User: What surface does this 93-residue minibinder cover on its target, a DUF1488 domain-containing protein from Hyphomicrobiales?

Target: MSLNFPNQSRSYNASHDCVCFWGHESQFEVAFQIGSDALKRLNSTVPDDEEALLRVFDGNRVQIQKVAARAHAQKPDGFHRLSATDFG

Starting binder: MSLEEKEKISKENDITFLFSARHMMRDIEKLEEAEKYGKESKEYKRAKRELKVSLGDFVNALYPARENGIISDDEFLEILIIGIKVYEKYILN

Structure prediction before any mutation:
Amino acid sequence: MSLNFPNQSRSYNASHDCVCFWGHESQFEVAFQIGSDALKRLNSTVPDDEEALLRVFDGNRVQIQKVAARAHAQKPDGFHRLSATDFG
Amino acid sequence: MSLEEKEKISKENDITFLFSARHMMRDIEKLEEAEKYGKESKEYKRAKRELKVSLGDFVNALYPARENGIISDDEFLEILIIGIKVYEKYILN
């Protein structure tokens, strides 16, 4: 019964200043938002640009998914927002 | 592998297929909405790129579903044809 991330879909949400992505656990979909602050922590030179932020997301999926899984394990929920502090 | 483990894997693959279909359908709607800005617009091009990804996710979910016996070979082919039609209608045009 572990959270996994079988899909590549992700989308930029300007209103929440984040990239949205989703994981699957048992019979549930878990929604995640990774804030632009967190993406800039992963690549400090990234421009404030949707395509650039998505490229940082795509290039760091393994680390982002590990952080997402840890957040979910610490406090199970249907939704998580990941911020720069979640990335050390 | 226990019966419980096989049943759990089967349910997870079913759920992945259903959620992948839902995401693809949502991206189709976004692309159709973006048509009002014109097919050369940034809005339309972005929606098209996102649909390419979710269509890929939808098609990719078919393989474990067939492998685990959730859908038959005939169902796999029927659903794959749907994916091809989505590609032709929204990606190739």

Advisor: It covers a largely polar patch of loops and strands, with an acidic helix alongside. Binder helix 1 lies against target P6, N7, W22, H24 and Q27 to E29, while helix 2 meets target N7 to S9, E50 and E51. Every structure and outcome here is computed, and none is measured.

User: What does T16N do in binder helix 1?

Advisor: It is predicted to be neutral. Like threonine, asparagine rests on target P6 and hydrogen-bonds to H24. It adds a bond to target N7, but binder S20 loses its own, suggesting an even trade.

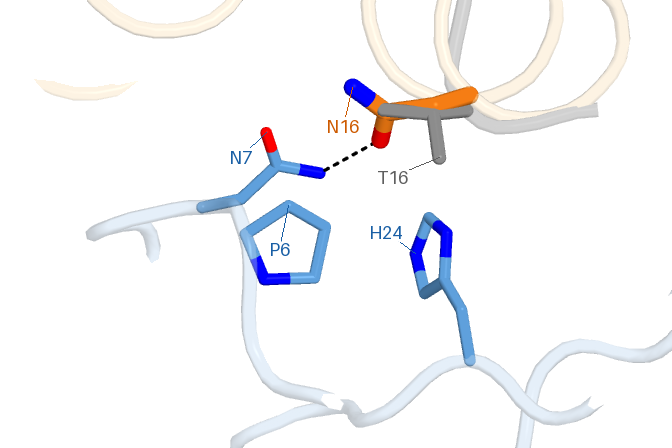
T16N is shown with the old side chain gray, the new one orange, and target P6, N7 and H24 blue. Throughout, dashed lines are the polar contacts of just the one model drawn; the text follows the consensus of the predictions, so the two can differ.

User: And D57Y, in helix 2?

Advisor: This mutant is predicted to bind more weakly. Aspartate hydrogen-bonds to the backbone of target Q8 and S9 and to the S9 side chain. Tyrosine cannot be placed reliably, and is probably too large to reproduce those bonds.

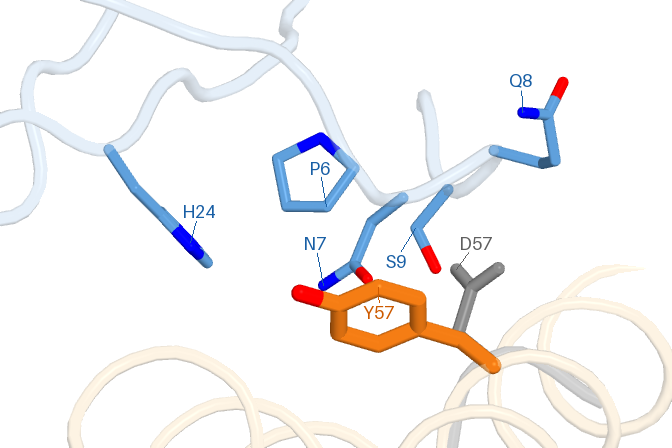
D57Y is laid onto the earlier pose beside target N7, Q8 and S9.

User: What about K11T, in helix 1?

Advisor: The predicted effect is neutral. Neither side chain keeps a steady contact with the target, so there seems little to lose or gain.

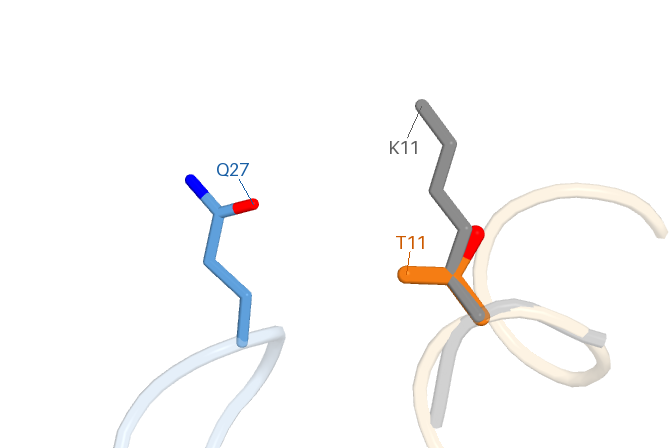
K11T appears with target Q27.

User: How does E50Q fare in binder helix 2?

Advisor: It is predicted to be deleterious. The binder's glutamate sits near the target's own E50, so removing its charge might seem helpful. Yet the mutant has no dependable pose, and the contacts leave the loss unexplained.

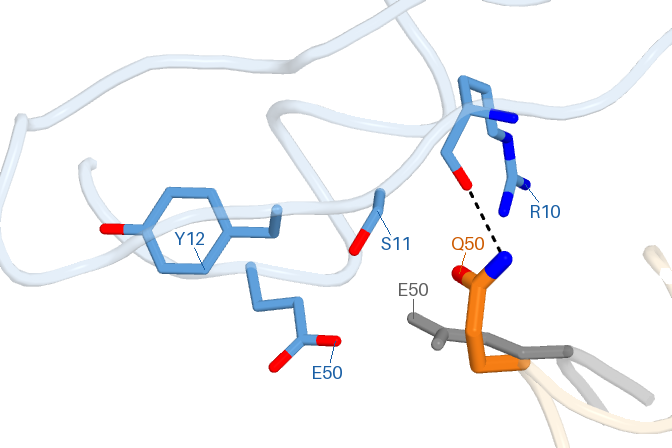
Binder E50Q is shown with target R10, S11, Y12 and E50.

User: What happens with K8R, in helix 1?

Advisor: Predicted binding is about unchanged. Lysine touches target M1, whereas arginine finds no lasting partner, suggesting that this contact matters little.

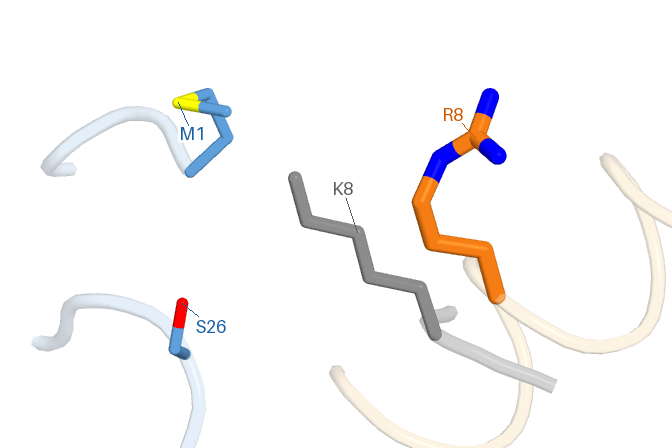
K8R appears with target M1 and S26.

User: And D57L?

Advisor: Leucine is predicted to be deleterious, and its placement is uncertain. Its side chain cannot accept the hydrogen bonds that aspartate takes from target Q8 and S9. Together with D57Y, this suggests that the loop's backbone needs a compact polar partner.

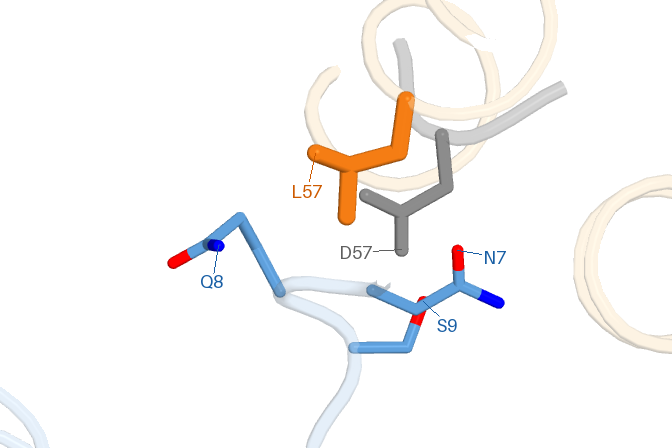
D57L is overlaid on the earlier pose near target N7, Q8 and S9.

User: What does S20Y do in helix 1?

Advisor: The mutant is predicted to bind more weakly. The small serine hydrogen-bonds to target N7. A tyrosine ring may crowd that spot, though there is no reliable pose to confirm it.

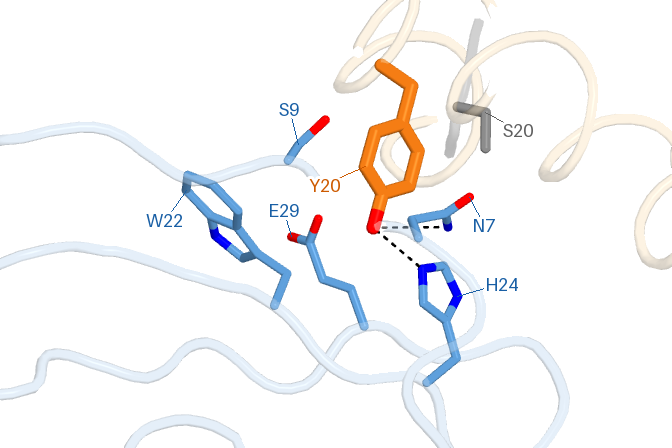
S20Y is shown with target N7, S9, W22, H24 and E29.

User: And E12D, in the same helix?

Advisor: It is predicted to be neutral. Glutamate has no steady contact here, and the shorter aspartate only grazes target S26. Binder R49 loses its salt bridge to target E51 at no apparent cost.

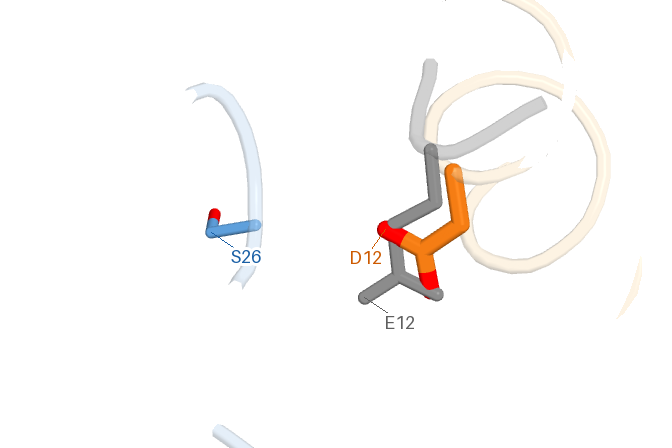
E12D appears with target S26.

User: What about R49V, in helix 2?

Advisor: Weaker binding is predicted, with no clear pose. Short, uncharged valine cannot replace arginine's salt bridge to target E51. Since E12D loses that bridge harmlessly, arginine's reach or general charge may matter more than the single pairing.

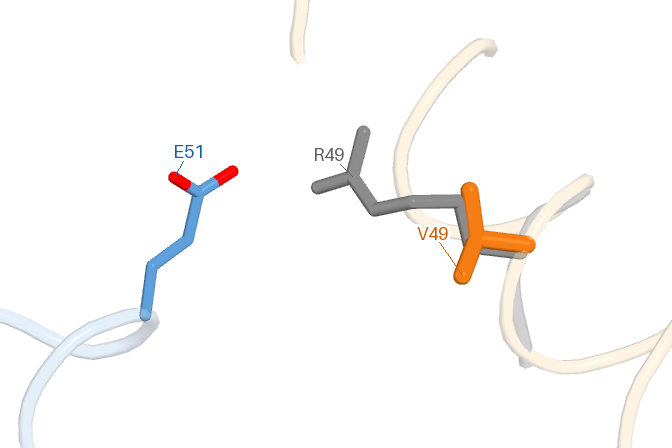
R49V is laid onto the earlier pose beside target E51.

User: How does R46H fare, also in helix 2?

Advisor: It is predicted to be deleterious. Arginine lies against target E50 and forms a salt bridge with it. Histidine, a shorter and mostly uncharged ring, cannot be positioned with confidence.

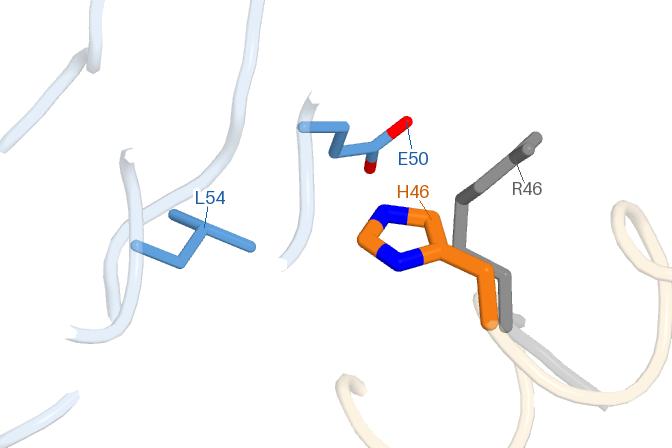
R46H is shown with target E50 and L54.

User: And R46A?

Advisor: This mutation is predicted to be neutral, so the start remains the running best. Alanine only brushes target E50, and the bridge from binder R49 to target E51 also goes. Lost charge alone therefore seems insufficient to explain R46H; the ring may fit poorly.

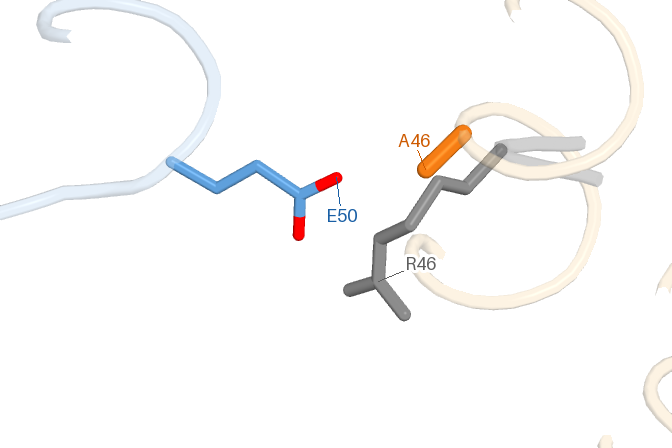
R46A appears with target E50.

User: What does binder E50D do?

Advisor: The mutant is predicted to bind far more tightly and becomes the running best. One carbon shorter, aspartate no longer sits close to the like charge of target E50, and it nestles against target S11 with a hydrogen bond. Given E50Q, the gain probably depends on this geometry as well as any relief of repulsion.

Elsewhere, binder R26 gains a salt bridge to target E29, and binder F19 meets target Q27. Binder R46 stops packing against target E50, and binder R49 approaches the positive target R10.

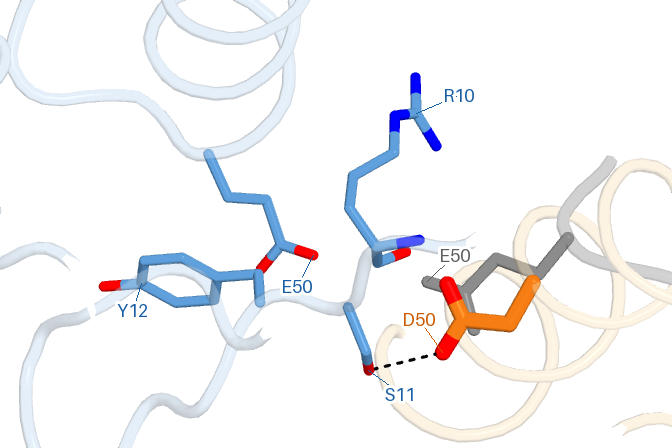
Binder E50D is shown with target R10, S11, Y12 and E50.

User: Starting from that design, what about D50W?

Advisor: It is predicted to be strongly deleterious. Tryptophan yields no trustworthy pose, and is probably too bulky for the spot where aspartate bonds to target S11.

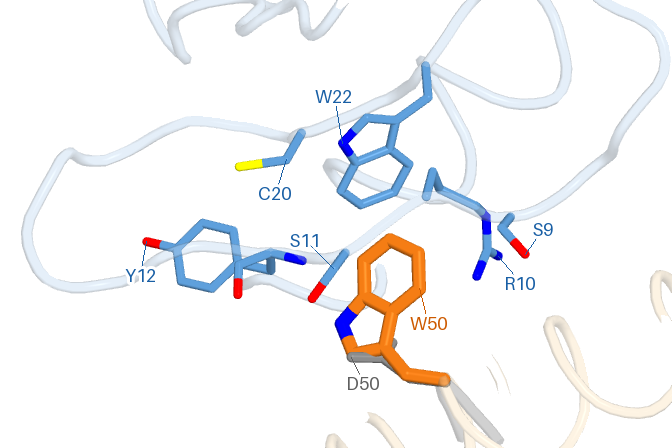
D50W is overlaid on the earlier pose near target S11, Y12 and W22.

User: And R46F, with D50 kept?

Advisor: Much weaker binding is predicted. The ring lies against target E50 and E51 but cannot form arginine's salt bridge. Binder D50 gains a bridge to target R10 yet nears target E50, while binder R26 loses its bridge to target E29. A hydrophobic ring seems ill suited to this acidic patch.

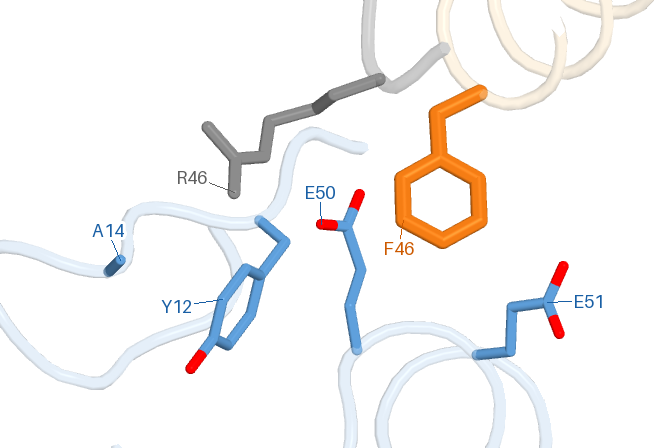
R46F appears with target Y12, A14, E50 and E51.

User: What about R46Y?

Advisor: Tyrosine is predicted to be deleterious. It too trades the salt bridge for packing against target E50 and E51, and binder R49 loses its packing against target E51 and L54. Every ring tried here fares poorly, which points to shape as part of the problem.

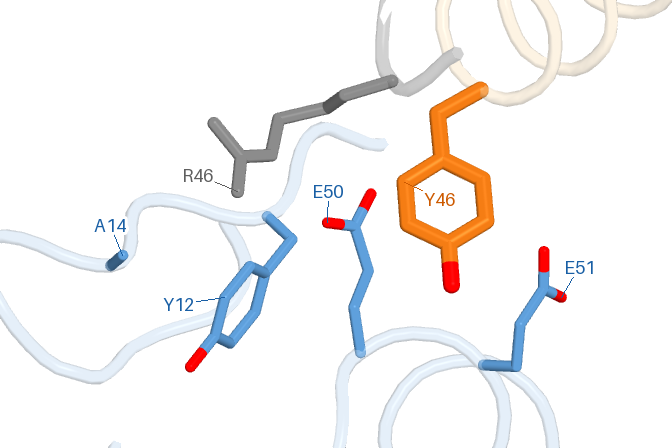
R46Y is shown with target Y12, A14, E50 and E51.

User: How does L18Q fare in helix 1?

Advisor: It is predicted to be beneficial and joins E50D in the running best. Neither leucine nor glutamine steadily touches the target, so the effect looks indirect, perhaps a shift in how the helix sits. Binder E12 and T16 gain hydrogen bonds to target N4 and H24, respectively, and binder I15 reaches target S26. Binder F19 leaves target Q27 and F28.

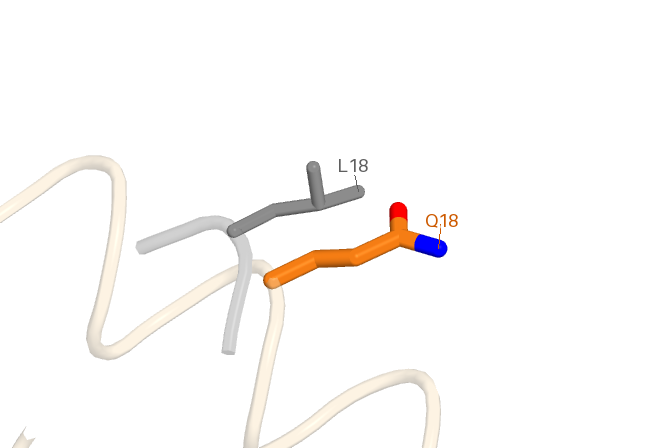
L18Q is shown with no target residue close enough to draw.

User: With both carried forward, what does S20A do?

Advisor: This mutant is predicted to bind more weakly. Without the hydroxyl, the hydrogen bond to target N7 becomes a glancing touch, and binder E12 and I15 lose contacts too. Alongside S20Y, this suggests that the position needs both small size and polarity.

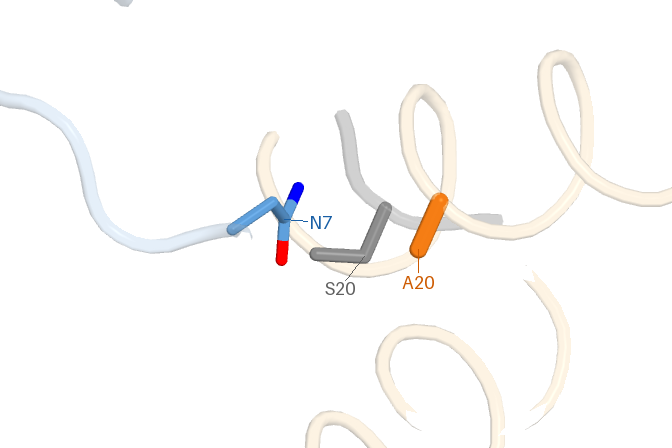
S20A appears with target N7.

User: And I15T, in helix 1?

Advisor: The predicted effect is deleterious. Isoleucine spans target H24, S26 and Q27, while the smaller, more polar threonine holds none of them steadily. Binder F19 also shifts from target P6 and N7 toward Q27 and F28, so isoleucine's bulk may help seat the helix.

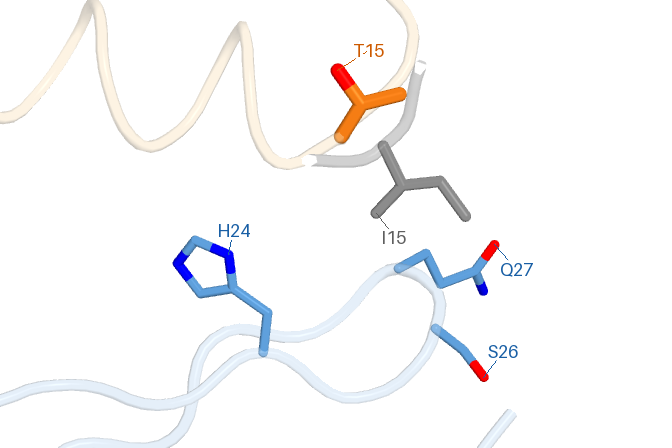
I15T is shown with target H24, S26 and Q27.

User: What about F19M, one turn along?

Advisor: It is predicted to bind more weakly. Phenylalanine covers target P6, N7, W22, G23, H24 and E29, whereas methionine keeps only P6, H24 and E29. Binder H23 gains a hydrogen bond to target E29, apparently too little to replace the broad, rigid ring.

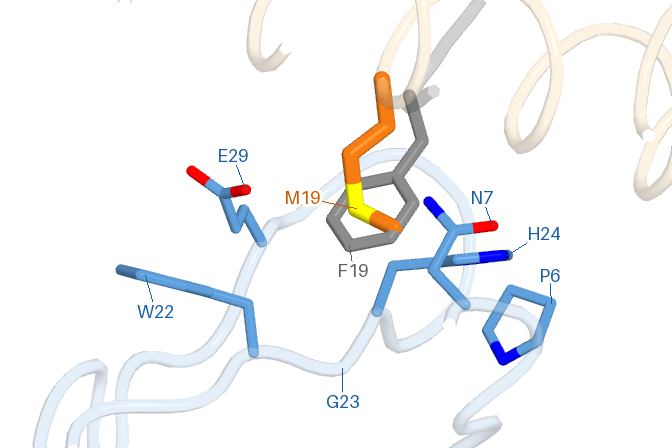
F19M appears with target P6, N7, W22, G23, H24 and E29.

User: Which design is best overall?

Advisor: L18Q/E50D, which is predicted to bind far more tightly than the start and has a confidently modelled interface.

Its sequence: MSLEEKEKISKENDITFQFSARHMMRDIEKLEEAEKYGKESKEYKRAKRDLKVSLGDFVNALYPARENGIISDDEFLEILIIGIKVYEKYILN

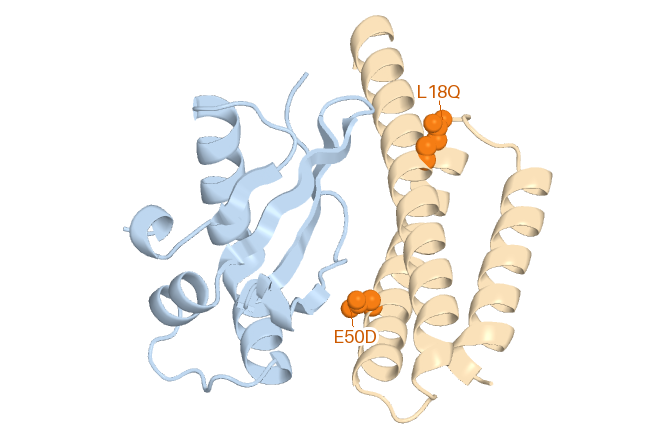
The whole complex shows the target pale blue, the binder pale orange, and the side chains changed by L18Q/E50D as orange spheres.

User: What does this target want from a binder?

Advisor: On helix 1, the predictions favor hydrophobic bulk at I15 and an aromatic ring at F19, both against target H24. Small polar residues accompany them: S20 bonds to target N7, and T16 to target H24. Glutamine is preferred to leucine at binder position 18, apparently indirectly.

On helix 2, they favor short acidic hydrogen-bond acceptors, with D50 facing target S11 and D57 facing the backbone of target Q8 and S9. The long, positive R46 and R49 suit target E50 and E51, although alanine is tolerated at 46 in the starting design. Binder positions 8, 11, 12 and 16 accept the polar substitutions tried.

The predictions argue against rings at binder positions 20, 46, 50 and 57, longer side chains at 50, and hydrophobic replacements at 49 or 57. They also disfavor removing the hydroxyl at 20, the bulk at 15 or the ring at 19.